Designing a nanobody against an archaeal iron-sulfur cluster assembly protein

A glutamate stands out on one strand of this target, offering a negative charge at a site otherwise rich in arginine and lysine. The target is an iron-sulfur cluster assembly accessory protein from Candidatus Methanollivieraceae, and the binder is a nanobody. All structures and binding effects here are computed, not measured.

Target: MVTVTNRAADEIKKILEEEGKEDRLLRIYLAEVDYNGPRYALKLEKGISEDDVKVERNGIGVVFERSLEIELKESQIDYIDDSCGSGFAVRDQNVGGCGYNCGSCGRC

Starting nanobody: QVQLVESGGGLVQAEGSLRLSCLVSGDDAMLAELGWYRQAPGKQREFVARINILQPPQYADSVRGRFTISKDNSKKTLYLQMGSLQPEDTAVYYCRLNDGRSYWGQGTQVTVSS

Computed backbone of the complex, before any changes:
């Protein structure tokens, strides 16, 4: 099932407190699909529907559409802090890729 | 209901600057992924820049270092600061909100003359 790293959980809790949005959930959603495959993105969301799956990971409520459950079962939410910038990423541990450690790019 | 209204386009000389604005309406719309896309005559719409509260800004390689995406949550406005403009940047620029579904504005024309 989807995982949330300790670092990502800590940073999400900070954002929720700073934005005054402690009642929000972390939604994973399919932002785009192209010939390179799916790109998943994150947002803070208030409600859920009957079409959603909600799980708790590292003290963070995570939600996503039930239709994505299979695709996301090996996904990890991590926090990236390198020379290209800071932010969260959704990684599919089964597919692999360059990932968040592209520190030589100089620009993200 | 999400609504997106672009403004700030126009005619500018090469090496000039423009700032595009996109007024975003809808509950929690500023918490979603917001971005700019553009479509030049005879070409497919292409990604320019995107931003959200959880991820660092991302840019297409062709605009990195020249364009800056930003937003003002209190004004519910997404911005694209465009510098060092070239004729190749000529296009209709579209604001996008992506929350799992895509919402698009009507576009604003940017024309860069040599």
């Amino acid at each position: 099932m989807v995982t949330v790293t300790n670092r990502a959980a800590d940073e999400i809790k900070k954002i929720l407190e700073e934005e005054g949005k402690e009642d929000r959930l972390l939604r994973i959603y399919l932002a785009e699909v192209d010939y390179n495959g799916p790109r998943y993105a994150l947002k803070l969301e208030k409600g859920i529907s009957e079409d959603d799956v909600k799980v708790e990971r590292n003290g963070i409520g995570v939600v996503f559409e039930r239709s994505l459950e299979i695709e996301l079962k090996e996904s990890q939410i991590d926090y990236i802090d390198d020379s290209c910038g800071s932010g969260f990423a959704v990684r599919d541990q089964n597919v692999g890729g360059c990932g968040y450690n592209c520190g030589s790019c100089g620009r993200c | 209901q999400v609504q997106l209204v672009e403004s700030g386009g126009g005619l500018v000389q090469a090496e000039g600057s423009l700032r595009l604005s996109c007024l975003v309406s809808g509950d929690d719309a500023m918490l979603a992924e917001l971005g700019w896309y553009r479509q030049a005559p005879g070409k497919q719409r292409e990604f320019v820049a995107r931003i959200n509260i959880l991820q660092p800004p991302q840019y297409a390689d062709s605009v990195r270092g020249r364009f800056t995406i930003s937003k003002d949550n209190s004004k519910k406005t997404l911005y694209l600061q465009m510098g060092s403009l070239q004729p190749e940047d000529t296009a209709v620029y579209y604001c996008r909100l992506n929350d799992g579904r895509s919402y698009w504005g009507q576009g604003t024309q940017v024309t860069v003359s040599s």

Numbering runs sequentially along each chain, with no antibody scheme. That glutamate is target E32, initially met by binder Y37, R50 and R96, while binder E33 pairs with target R39. Every change below is to the binder, and the starting design is the first running best.

1. Introduced into the running best, E33Y and Q58V produce a large predicted loss in binding. Tyrosine cannot replace the salt bridge from E33, in CDR1, to target R39, whereas Q58, in CDR2, has no steady contact to lose. The charge is the likelier cause, but the mutant has no reliable pose to check.

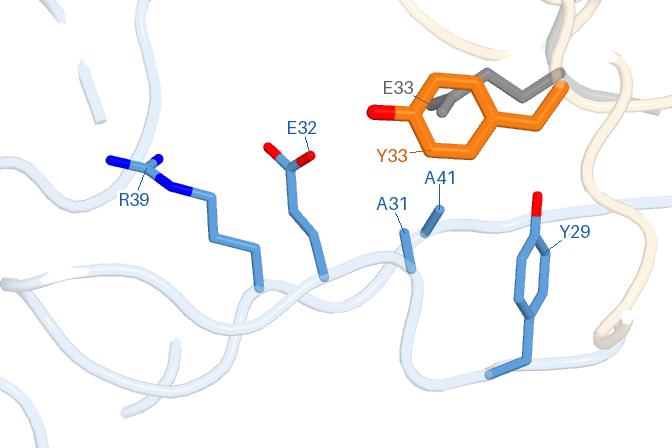
E33Y near target E32 and R39, with the old side chain gray, the new one orange and target residues blue. Throughout, dashed lines are the polar contacts of just the one model drawn; the text goes by what most predictions agree on, which may be fewer bonds.

2. Here's what E33Y and R50D do: they sharply lower predicted affinity. The bridge to target R39 is sacrificed again, and CDR2's R50, which pairs with target E32, becomes an acid that could repel it. No dependable pose emerges.

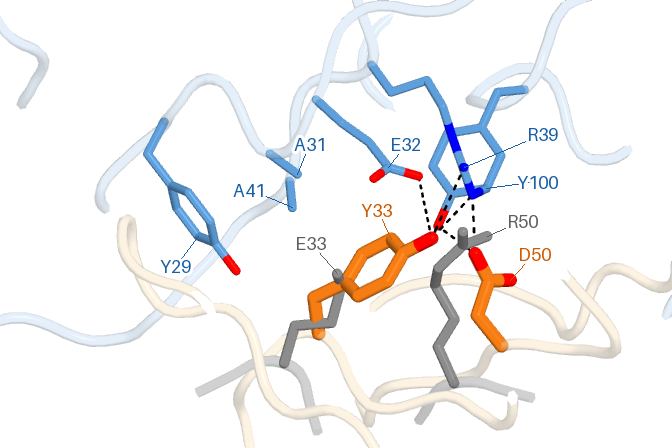
E33Y and R50D with target Y29, E32 and R39.

3. Together, R50N and Y59F are a predicted setback for binding. Neutral asparagine cannot keep R50's salt bridge to target E32, and it is shorter for packing against target R39. Y59, in CDR2, has no steady contact beforehand. The new pose is uncertain.

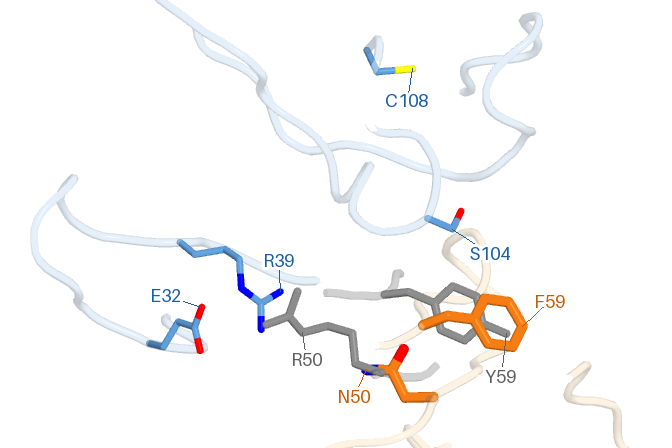
R50N and Y59F with target E32, R39 and S104.

4. For D28W with G100V, the binding outlook is likely very negative. Tryptophan removes the charge that pairs CDR1's D28 with target R24, and valine adds a branched side chain in CDR3, where glycine only grazes target Y29. Without a trustworthy pose, the blame cannot be divided.

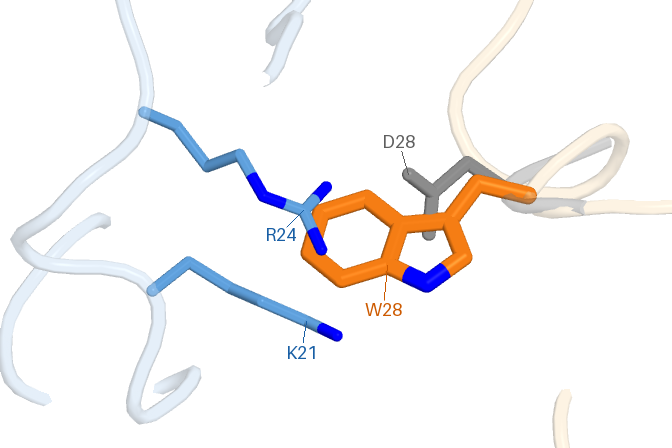
D28W, overlaid on the earlier pose, with target K21 and R24.

5. The computed effect of R50K and G100Y is reduced target engagement. Lysine keeps the charge but lacks the broad, flat tip arginine offers target E32 and R39. Alternatively, tyrosine may fit poorly by target Y29. The model settles on no clear pose.

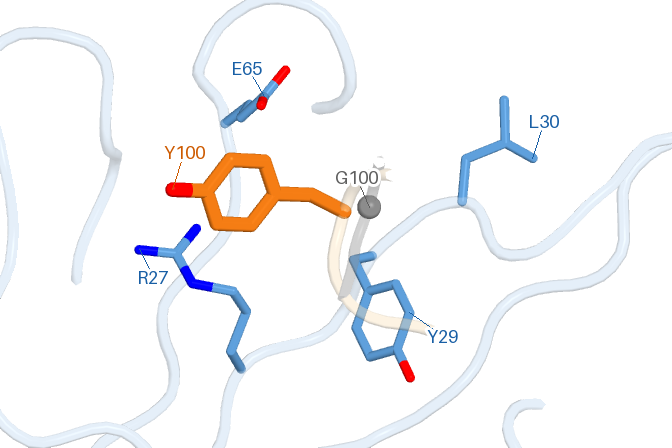
G100Y with target R27, Y29 and E65.

6. N98M and D99V produce a predicted loss in binding. In CDR3, N98 hydrogen-bonds to target Y29 and the backbone of A31, while D99's backbone bonds to target K43. Two hydrophobic replacements may unsettle this polar stretch, though the mutant's placement is unresolved.

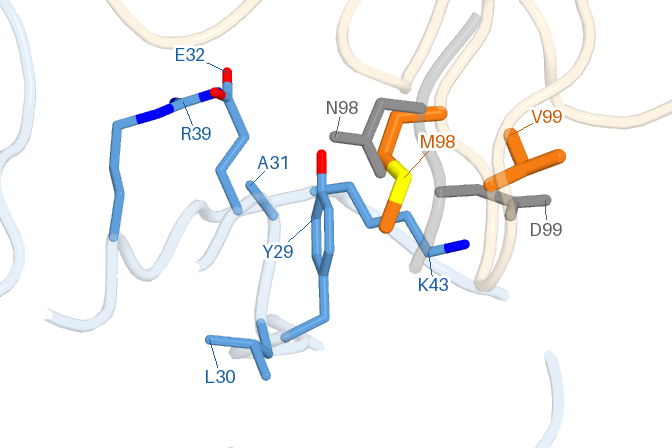
N98M and D99V, overlaid on the earlier pose, with target Y29, A31 and K43.

7. Here's what P57I and G100L do: they greatly raise predicted affinity. Leucine packs against target R27 and Y29, a surface glycine leaves almost unused. Position 57, in CDR2, has no steady contact either way, although removing proline could relax the loop. Elsewhere, binder D28 gains target K46, N52 bonds to the backbone of target L42, and L54 reaches target I15. Binder I53 leaves target E19, and D99 loses its backbone bond to target K43. Both changes enter the running best.

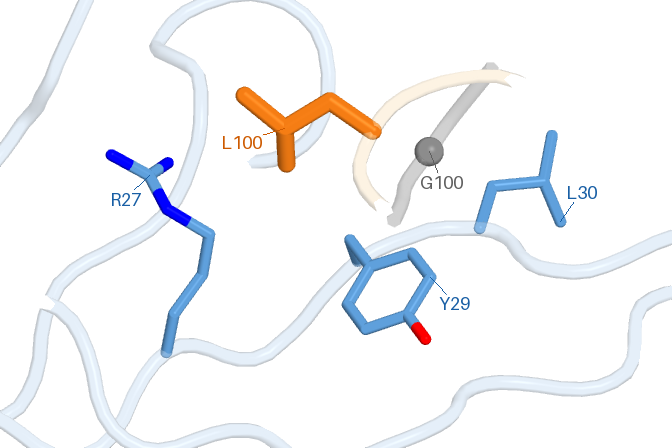
G100L with target R27, Y29 and L30.

8. E33L with Y59W is a major predicted setback. The salt bridge to target R39 disappears, leaving leucine to brush target Y29, A31 and A41, and binder R50 stops packing against R39. Tryptophan does settle against target S104, but that apparently cannot compensate.

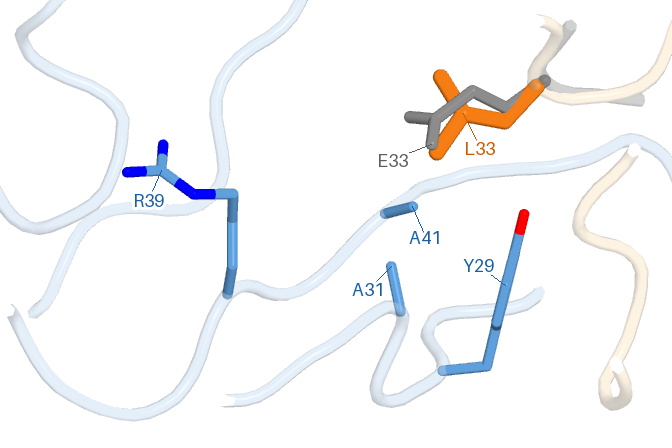
E33L with target Y29, A31, R39 and A41.

9. The binding outlook for L31S and L54R is likely very negative. In CDR2, L54 nestles among target I15, L42, K43, L44 and F88, a largely hydrophobic patch that should suit a charge poorly. Serine also shortens L31, which rests on target K21 from CDR1. No convincing pose is found.

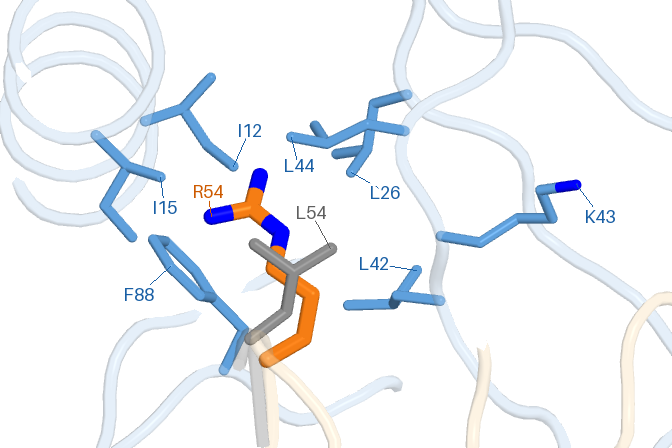
L54R, overlaid on the earlier pose, with target I15, L42, L44 and F88.

10. With L31I and R96F, modelled target engagement falls far below the running best. Isoleucine keeps the packing on target K21 and adds L44. Phenylalanine, however, makes no steady contact, whereas CDR3's R96 pairs with target E32 and hydrogen-bonds to the backbone of A31. That points to R96F as the more probable culprit.

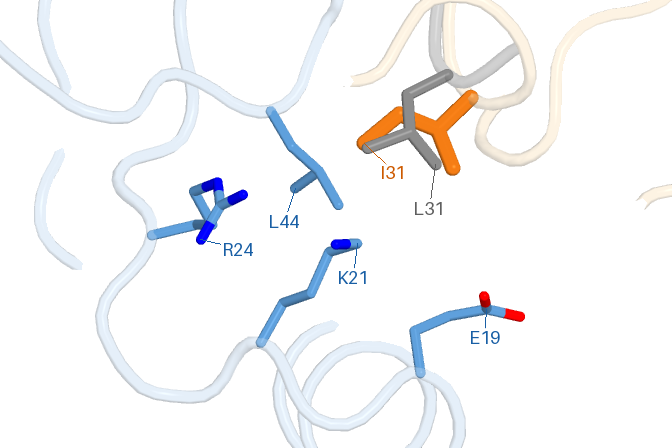
L31I with target K21 and L44.

11. A32I and N98L produce a large predicted loss in binding. Binder A32, in CDR1, has no steady target contact, so extra bulk there might disturb the nanobody itself. Leucine resembles N98 in size, but its side chain cannot hydrogen-bond to target A31. The pose is too uncertain to separate these ideas.

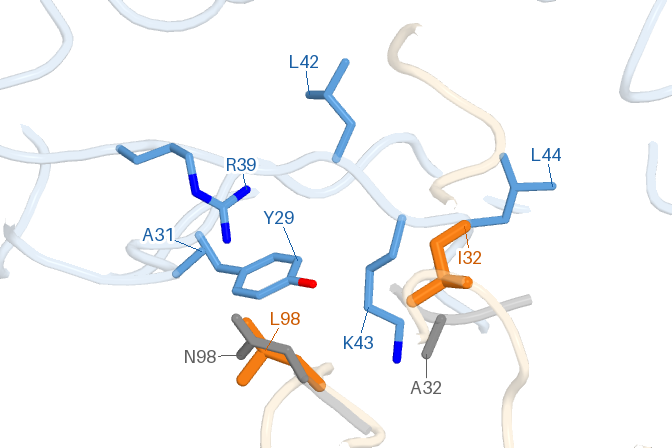
N98L and A32I, overlaid on the earlier pose, with target Y29, A31 and K43.

12. Here's what I57P and Q58K do: they lower predicted affinity. The restored proline has no steady contact, and lysine merely skims target R107 and C108, much as glutamine skims N101 and C102. The losses lie nearby: binder R50's bridge to target E32, N52's bond to target L42 and Q55's packing on target A41. A shift in CDR2 could explain this.

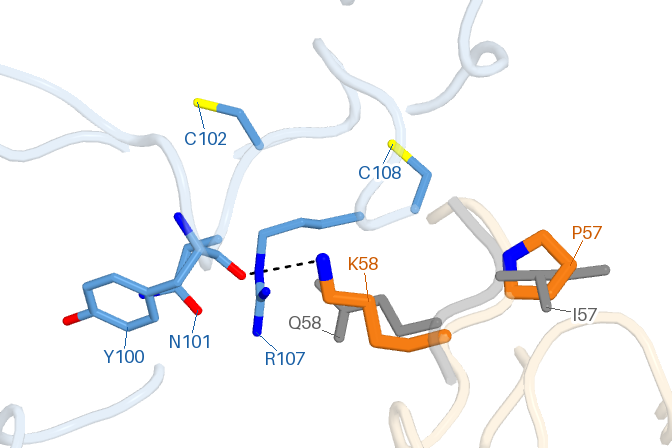
Q58K and I57P with target N101, C102, R107 and C108.

13. Introduced into this binder, D28E and L100M are a predicted improvement. The longer glutamate keeps the salt bridges to target R24 and K46 and adds K21, while binder D27 also pairs with K46. Methionine stays against target R27 and Y29 and extends to E65. Extra reach may help at either position, and both changes join the running best.

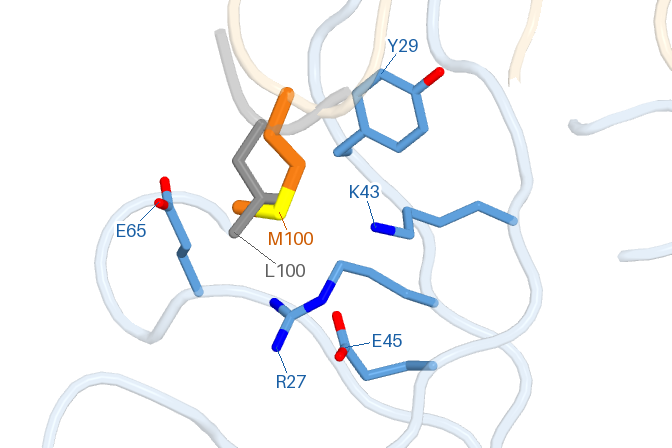
L100M with target R27, Y29 and E65.

14. For L31E and R50T, the binding outlook is likely negative. E31 trades packing on target K21 for a salt bridge, but binder E28 loses its own bridge to that lysine. Threonine gives up target E32 and scarcely reaches R39, and binder L54 slips off target I15. The new charge seems only to take over an existing pairing.

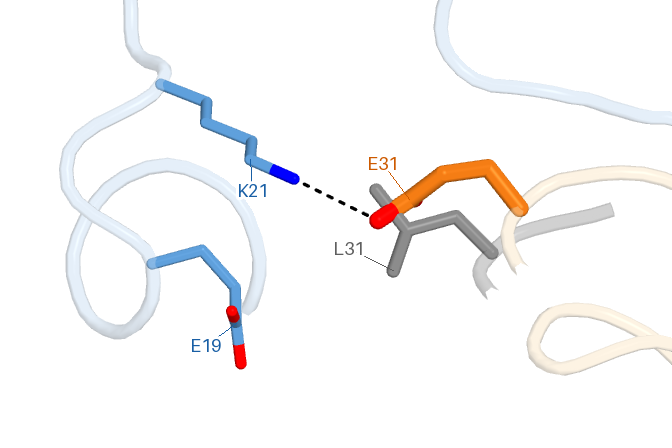
L31E with target E19 and K21.

15. The predicted effect of L54Q and D99R is greatly reduced engagement. Glutamine brings a polar group to the hydrophobic patch around target L42 and F88. Arginine reverses the charge of D99, which now forms a salt bridge with target K43. Either could be costly, and no reliable pose is available to say which.

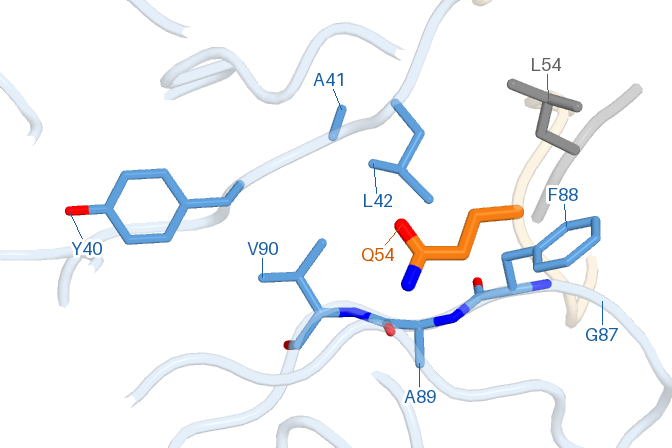
L54Q, overlaid on the earlier pose, with target L42 and F88.

16. Q58R and M100L produce essentially no net change in predicted binding. Arginine, replacing a glutamine with only glancing contacts, hydrogen-bonds to the backbone of target C84, but binder R50 loses its bridge to target E32. Leucine still covers target R27 and Y29, exchanging E65 for K43. Gains and losses may cancel, and neither change is kept.

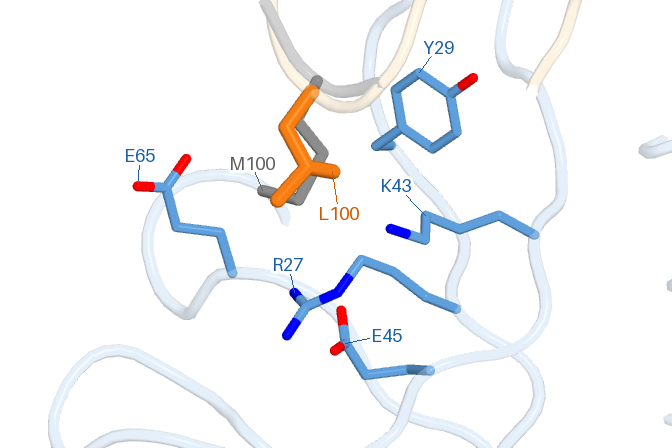
M100L with target R27, Y29, K43 and E65.

The best design overall is mutant 13, which differs from the start by D28E, P57I and G100M. It is predicted to bind far better, with a confidently modelled interface.

Final nanobody: QVQLVESGGGLVQAEGSLRLSCLVSGDEAMLAELGWYRQAPGKQREFVARINILQPIQYADSVRGRFTISKDNSKKTLYLQMGSLQPEDTAVYYCRLNDMRSYWGQGTQVTVSS

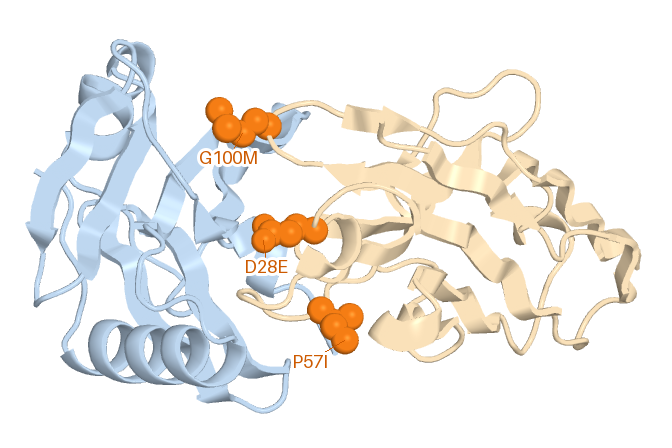
The final complex, with the target pale blue, the binder pale orange and side chains that differ from the start as orange spheres.

So what does this target want? Because the changes come in pairs, each preference is an inference. The predictions favor matched charges: binder R50 and R96 at target E32, supported by Y37, with binder E33 at target R39 and D99 at target K43. Acids at binder positions 27 and 28 suit the basic cluster of target K21, R24 and K46.

They also favor leucine at binder position 54, in the patch around target I15, L42 and F88, and asparagine at 98 to hydrogen-bond with target A31. Methionine or leucine at binder position 100 covers target R27 and Y29, and isoleucine at 57 may help indirectly.

The predictions argue against removing or reversing those charges, putting polar side chains at 54 or making 98 hydrophobic. Here, extra packing appears to pay when the existing salt bridges survive.